The target was a DUF4251 domain-containing protein from Odoribacteraceae.

Target sequence: MKKIIFLLAMTTFLFSDFAMQAQTKKELRAKRKAHRECMRMHNRMVREQQNMIAYQDAVKALKSNSWVLQANTLFNNFGAAIPVTNNLNFVAMDNNQVSLQLAFNGFNPGPNGLGGITLTGWPSSINERVDKNGNITYTFNVMGAALFAQVTVRLGYGSNYSTVTVSSNTNGRELTFSGNLVPYSQSNIFQSGFSF

Starting minibinder sequence: SVEEFERLFDEVERLVAERLPPEFAERQRQLKKKMGEKFPKASPRAQQNAGQLLKAFIELLPKANEEAGIELFEALIQNMDRILN

The predicted pose of the binder on its target:
Amino acid sequence: MKKIIFLLAMTTFLFSDFAMQAQTKKELRAKRKAHRECMRMHNRMVREQQNMIAYQDAVKALKSNSWVLQANTLFNNFGAAIPVTNNLNFVAMDNNQVSLQLAFNGFNPGPNGLGGITLTGWPSSINERVDKNGNITYTFNVMGAALFAQVTVRLGYGSNYSTVTVSSNTNGRELTFSGNLVPYSQSNIFQSGFSF
Amino acid sequence: SVEEFERLFDEVERLVAERLPPEFAERQRQLKKKMGEKFPKASPRAQQNAGQLLKAFIELLPKANEEAGIELFEALIQNMDRILN
């Protein structure tokens, strides 16, 4: 109750500032400082709410088996990090299909015509675990013509920032996609028509 | 183990006969023969991965329509070759 009354008083005080009152420089600086602090607090609350909505949407996407991790960074077995374009580098699941696309060599068109490769397959043994803090581990196997791997999706509580780690069963190589996890229907990916 | 691998391949043979067109039974027999020769000579890691591939196929084939089942069989052949060769 007291904090709500204080916030209402701050709002009324802020509106009176725009009336251009004849006040001392000290009083004017104090009003401006209070306004900036109120705006910072408001902006932080809005951002935190937006991040929580994004987390909840990511949780629903995983439960529905219809999602995309749009990567801004790739990591290999050796910890090398490569910044990438997120609409071209992704792991997606939808309609009982998994797609993995790499597009990070702009000088060479590669098998997919985007400087990389596009692989598809069928998911199996999908399992989801949620810890006490709301962190999610989502695992499955994928089998396709050029893809046989174990996949782990990790989503931390409070945002849609997450990782997808793909561990090949054919050669032992591991690749981690790091970026934003979104519902498949809300994604902006460009998937090559030349896939394996 | 070789016994477990053969047991899994016997289940694959049964599912292929049940779910895929008849011509795939001969292809499955040829795969079983080739991979049976290679499996005992493969590393323990390769043997484990081959067994996991057979288990994945056994899980997926009953859920697939005929077209998807044919694609899964081709994926089985290609990935088994990569694992054991």
């Amino acid at each position: 109750m007291k904090k709500i009354i204080f916030l209402l008083a701050m709002t009324t005080f802020l509106f009176s500032d725009f009336a251009m009152q004849a006040q001392t420089k000290k009083e004017l600086r104090a009003k401006r400082k209070a306004h900036r602090e109120c705006m910072r607090m408001h902006n932080r609350m809005v951002r935190e709410q937006q991040n929580m909505i994004a987390y909840q949407d990511a949780v629903k996407a995983l439960k529905s088996n219809s999602w995309v991790l749009q990567a801004n960074t790739l990591f290999n077995n050796f910890g090398a990090a490569i910044p990438v374009t997120n609409n071209l580098n992704f792991v997606a699941m939808d309609n009982n299909q998994v797609s993995l696309q790499l597009a990070f060599n702009g000088f060479n068109p590669g098998p997919n015509g985007l400087g990389g490769i596009t692989l598809t397959g069928w998911p199996s043994s999908i399992n989801e675990r949620v810890d006490k803090n709301g962190n999610i581990t989502y695992t499955f196997n994928v089998m396709g013509a050029a893809l046989f791997a174990q996949v782990t999706v990790r989503l931390g509580y409070g945002s849609n920032y997450s990782t997808v780690t793909v561990s090949s069963n054919t050669n032992g190589r591991e690749l981690t996609f790091s970026g934003n996890l979104v519902p498949y229907s809300q994604s902006n990916i460009f998937q090559s028509g030349f896939s394996f | 183990s070789v016994e477990e691998f053969e047991r899994l391949f016997d289940e694959v043979e049964r599912l292929v006969a049940e779910r895929l067109p008849p011509e795939f039974a001969e292809r499955q027999r040829q795969l079983k023969k080739k991979m049976g020769e290679k499996f005992p000579k493969a590393s323990p890691r390769a043997q484990q991965n081959a067994g996991q591939l057979l288990k994945a196929f056994i899980e997926l084939l009953p859920k697939a329509n005929e077209e998807a089942g044919i694609e899964l069989f081709e994926a089985l052949i290609q990935n088994m070759d990569r694992i054991l060769n």

All structures and binding outcomes described here were predicted by computation, and none was measured.

The first round tried N79Y, and the binder ended up with far worse predicted binding. N79, on its fourth helix, had hydrogen-bonded to the backbone of target G144 and rested against target F148. With tyrosine, no reliable bound arrangement emerged. A short amide probably suited this close approach to the backbone better than a bulky ring. The starting design remained the running best.

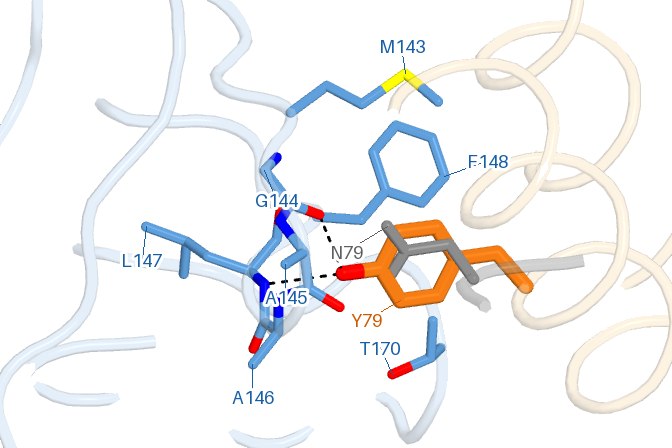
N79Y near target G144 and F148, with the old side chain gray, the new one orange and target residues blue. Throughout, dashed lines are the polar contacts of just the one model drawn; the description keeps to bonds found in a majority of the models.

The E59R variant was predicted to bind far less tightly than the running best. On the binder's third helix, E59 had lain against target S124 and hydrogen-bonded to both the backbone and side chain of target S125. The variant could not be placed with confidence. A carboxylate accepts hydrogen bonds whereas arginine donates them, which may explain the loss.

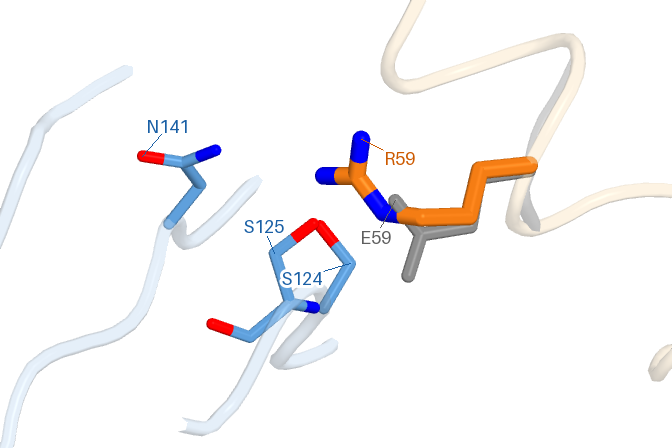
E59R, overlaid on the earlier design's pose, near target S124, S125 and N141.

Introducing L53W sharply lowered the predicted affinity. The binder's L53, on the third helix, had nestled against target M143 and F148, and tryptophan left the binding mode uncertain. Both side chains are hydrophobic, so the likelier problem was the size and shape of the indole ring.

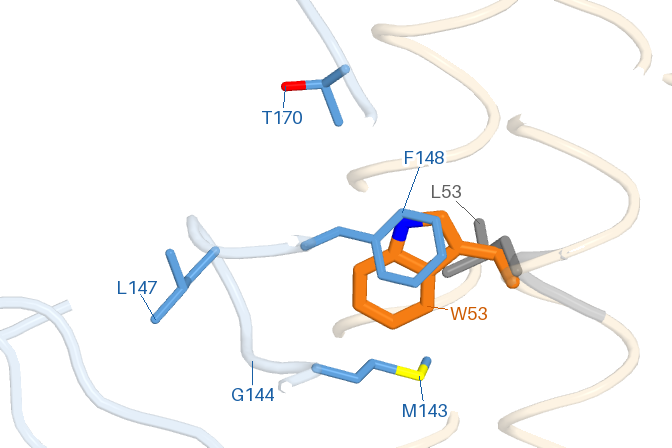
L53W, overlaid on the earlier pose, near target M143 and F148.

For L53K+A56Q, the prediction was far worse binding, with no dependable pose. Lysine put a charge where leucine had met target M143 and F148, while glutamine enlarged a third-helix alanine that had only grazed those residues and target S124. Either polar replacement could have disrupted this largely nonpolar patch.

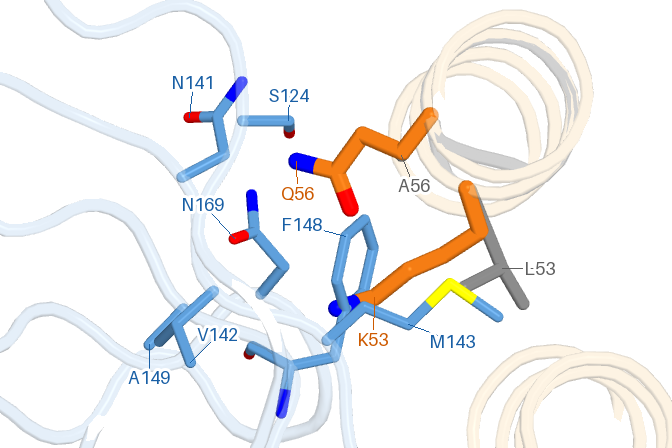
L53K+A56Q, overlaid on the earlier pose, near target S124, M143 and F148.

In the E59T+A75V variant, the binder's modelled hold was far weaker, and its placement was unresolved. Threonine may have been too short to reproduce the glutamate's bonds to target S125. Valine added branching on the fourth helix, where A75 had fitted against target M143 and G144. The two effects could not be separated.

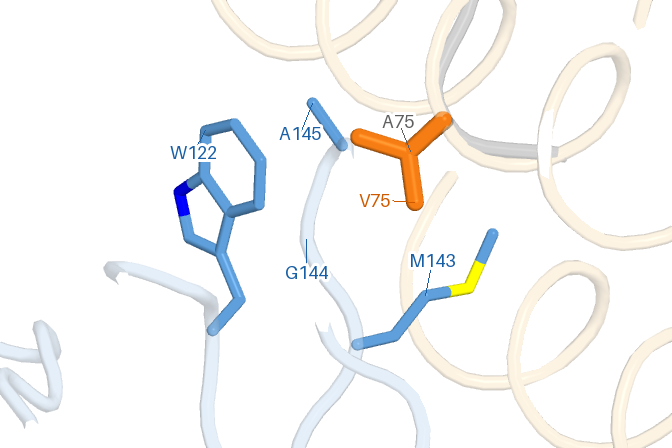
A75V, overlaid on the earlier pose, near target W122, M143 and G144.

Carrying E71Y+A75Y, the binder was expected to bind far worse than the running best. On its fourth helix, E71 had leaned on target W122 and A75 on target M143 and G144. No convincing complex was obtained with the tyrosines. Crowding at the alanine's site was a plausible cause, though neither mutation was tested alone.

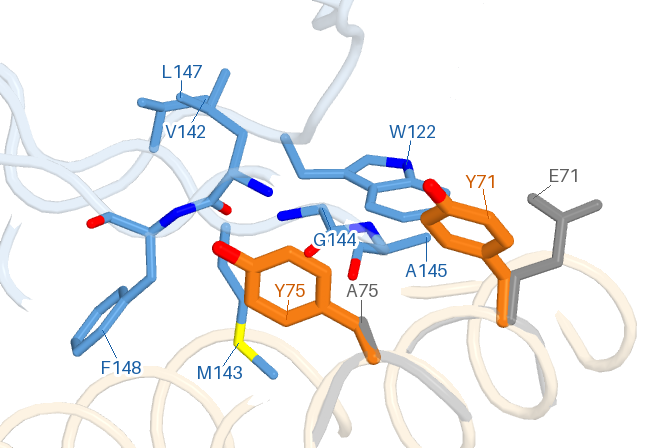
E71Y+A75Y, overlaid on the earlier pose, near target W122, M143 and G144.

As for L76V, predicted binding ended up about as good as before. This fourth-helix leucine had only brushed target M143. Valine made fuller contact, but binder A75 lost its own contact with that methionine, suggesting an even trade. The mutation was not kept.

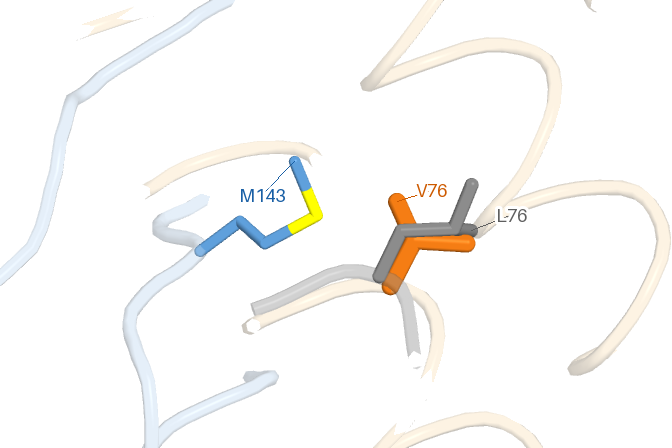
L76V beside target M143.

The A68K variant was computed to bind more tightly and became the running best. On the binder's fourth helix, alanine and lysine alike made only glancing contact with target W122, so the contacts did not explain the gain.

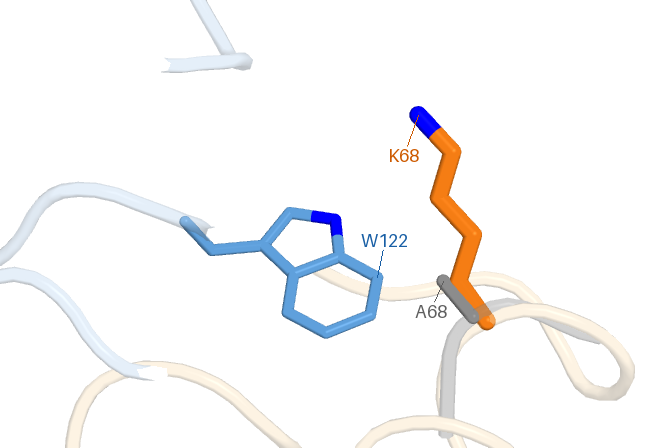
A68K beside target W122.

Introducing A46T+L76F raised the predicted affinity further, and both mutations were carried forward with A68K. Binder position 46, on the third helix, had no persistent target contact before or after, and F76 skimmed target M143 much as leucine had. Elsewhere, binder Q52 gained packing against target F148. The helices may have settled a little differently, but neither mutation could be credited alone.

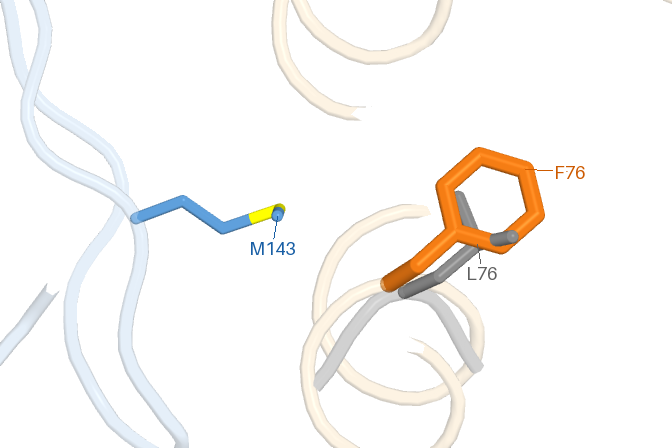
L76F beside target M143.

For L72R+R82V, the computed verdict was far worse binding, without a trustworthy pose. Both sites lay on the binder's fourth helix, where L72 had pressed against target W122, and R82 had touched target T170 and hydrogen-bonded to the backbone of target A145. Arginine brought charge to a hydrophobic contact, and valine's side chain could donate no hydrogen bond. Either change might have been costly.

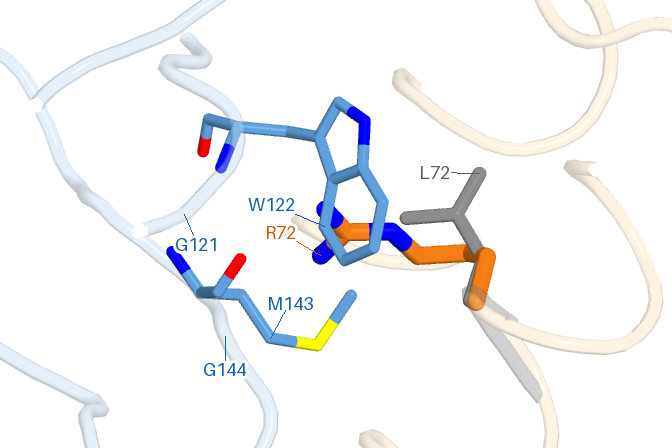
L72R, overlaid on the earlier pose, near target W122 and M143.

In the E71R+N79E variant, the predicted hold on the target was far weaker. Binder E71 had met target W122, and N79 had bonded to the backbone of target G144, but their replacements could not be reliably located. Glutamate is longer than asparagine, charged, and lacks its hydrogen-bond donor. Like tyrosine earlier, it may have been a poor substitute for the small amide, although E71R could also have contributed.

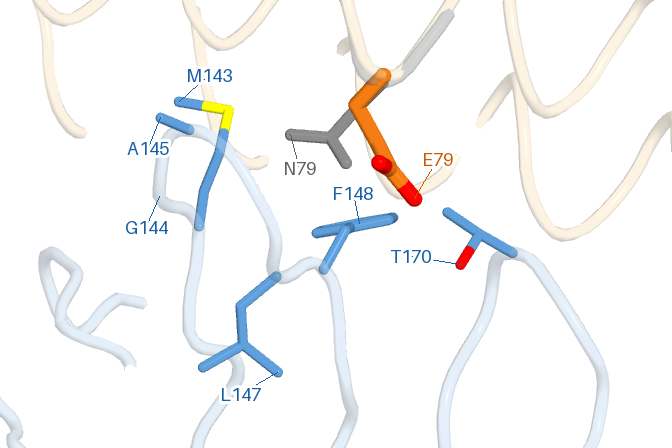
N79E, overlaid on the earlier pose, near target G144 and F148.

Carrying E59D+N79Y, the binder was predicted to bind far worse than the running best and had no well-defined pose. Aspartate kept the charge but shortened the reach toward target S125, while tyrosine removed the amide that had bonded to target G144. Since N79Y alone had been very damaging, this round said little about aspartate.

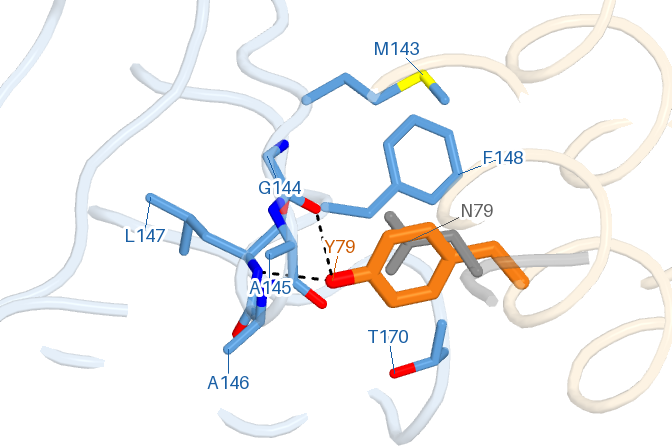
N79Y near target G144, A145 and F148.

With L53A+L60F, the binder ended up with far worse computed binding and an uncertain position on the target. These third-helix leucines had shared target M143, with L53 also meeting target F148 and L60 meeting target W122 and S124. Alanine may have left a gap, or phenylalanine may have crowded its neighbours.

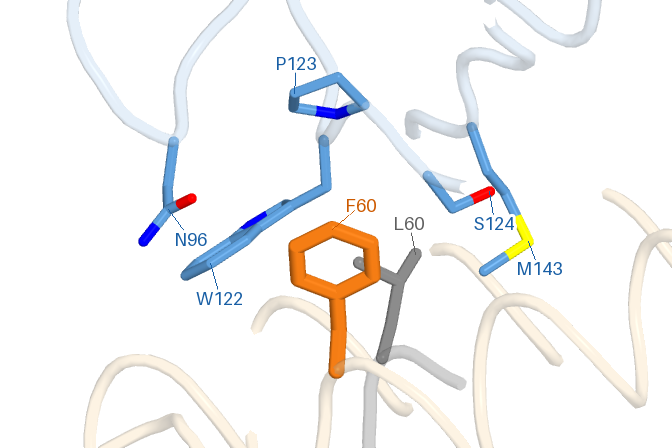
L60F near target W122, S124 and M143.

The E71I variant was expected to bind about as tightly as the running best and was not adopted. Isoleucine lay against target W122 as glutamate had, and binder K68 now packed against that ring too. The contact at position 71 therefore seemed not to need a negative charge.

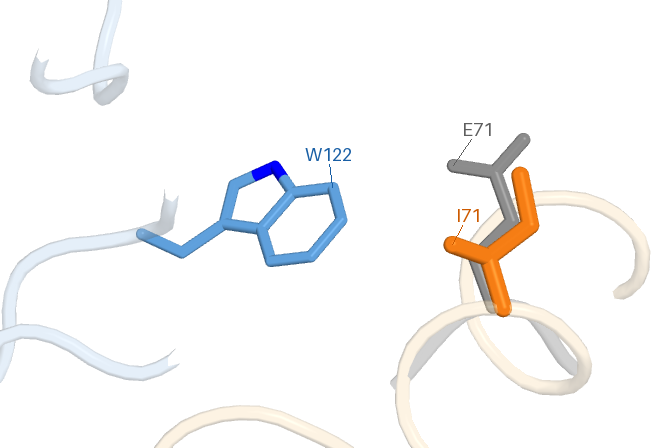
E71I beside target W122.

Introducing L53R+E71M greatly lowered the modelled affinity and left the bound geometry in doubt. Methionine replaced the glutamate beside target W122, at a site that had tolerated isoleucine. Suspicion thus fell mainly on arginine, which put a charge where leucine had covered target M143 and F148, although its effect was not isolated.

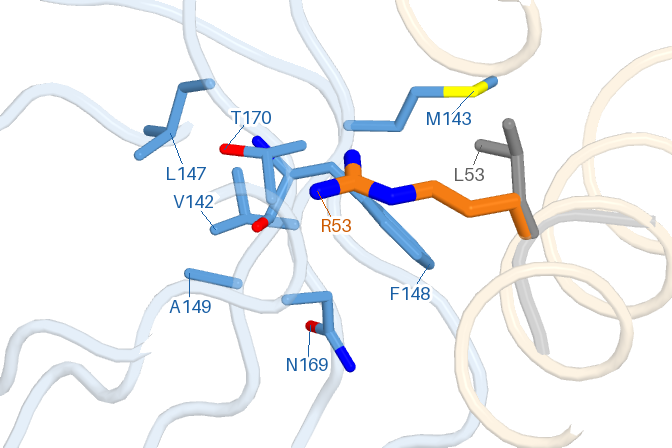
L53R, overlaid on the earlier pose, near target M143 and F148.

For A64L, the prediction was no real difference, and the running best stood. The alanine, in a binder loop, had made no lasting target contact. Leucine reached target W122, but binder Q52 lost its packing against target F148, perhaps cancelling the benefit.

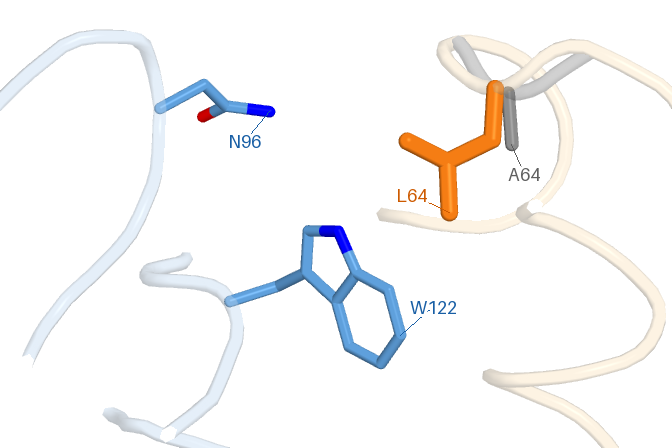
A64L near target N96 and W122.

In the N49E+F76W variant, the binder's computed hold was far weaker. On its third helix, N49 had hydrogen-bonded to the backbone and side chain of target N169, whereas glutamate stayed in contact without those bonds. Tryptophan engaged target M143 more fully than phenylalanine had, while binder R82 lost its packing against target T170. The missing hydrogen bonds offered a likely explanation, but the larger ring could have shared the blame.

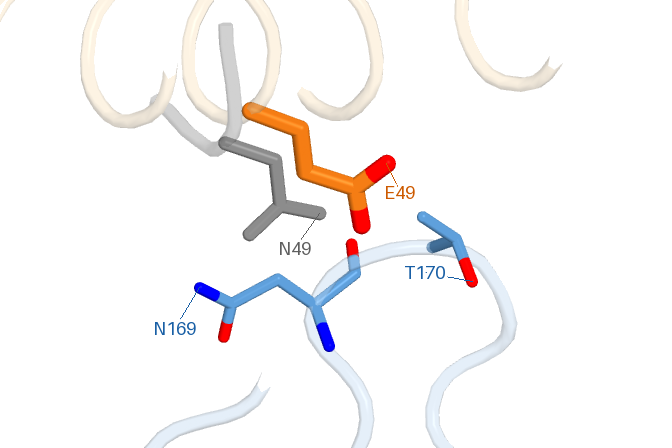
N49E near target N169 and T170.

Carrying K34F, the binder was predicted to bind like the running best, and the mutation was set aside. Neither residue at this second-helix position kept any regular contact with the target, consistent with the neutral result.

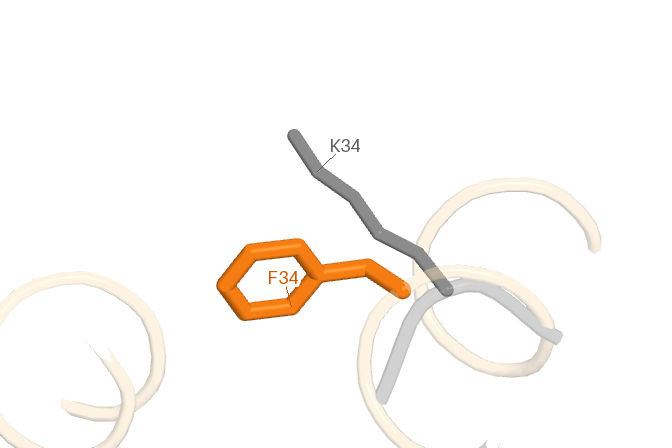
K34F, with no target residue close enough to be drawn.

The best design overall was A46T+A68K+L76F, which had a confidently modelled interface and was predicted to bind far better than the starting binder.

Final sequence: SVEEFERLFDEVERLVAERLPPEFAERQRQLKKKMGEKFPKASPRTQQNAGQLLKAFIELLPKANEEKGIELFEAFIQNMDRILN

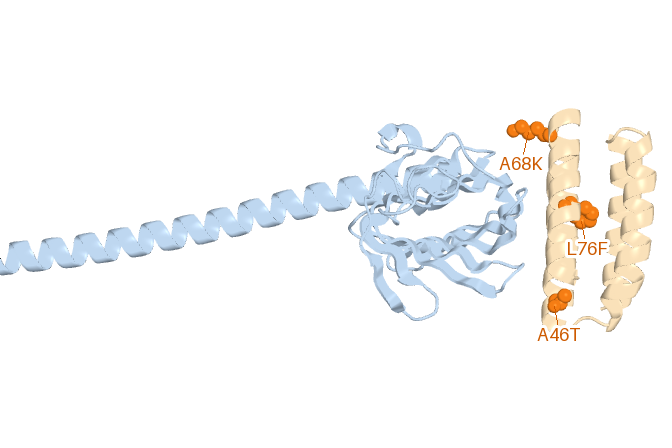
The final complex, with the target pale blue, the binder pale orange and the side chains of A46T, A68K and L76F as orange spheres.

The predictions favored a binder whose third and fourth helices covered the target's nonpolar strand residues W122, M143 and F148. That meant leucines at binder positions 53, 60 and 72, isoleucine at 83 and a small alanine at 75. Around these, they favored polar side chains of suitable reach: binder N49 bonding to target N169, Q52 to target Q150 and N169, E59 to target S125, and N79 and R82 to the target backbone at G144 and A145, respectively.

They disfavored large rings at binder positions 53 and 79 and charge reversal at 59. Less directly, paired mutations argued against charge at 49, 53, 72 or 79, extra bulk at 56, 60 or 75, and shorter side chains at 53, 59 or 82. Position 71 accepted isoleucine and position 76 accepted valine, but a new contact did not by itself improve predicted binding. The gains came from lysine at 68 and from threonine at 46 together with phenylalanine at 76, all at or beyond the edge of the interface, with the central residues left unchanged.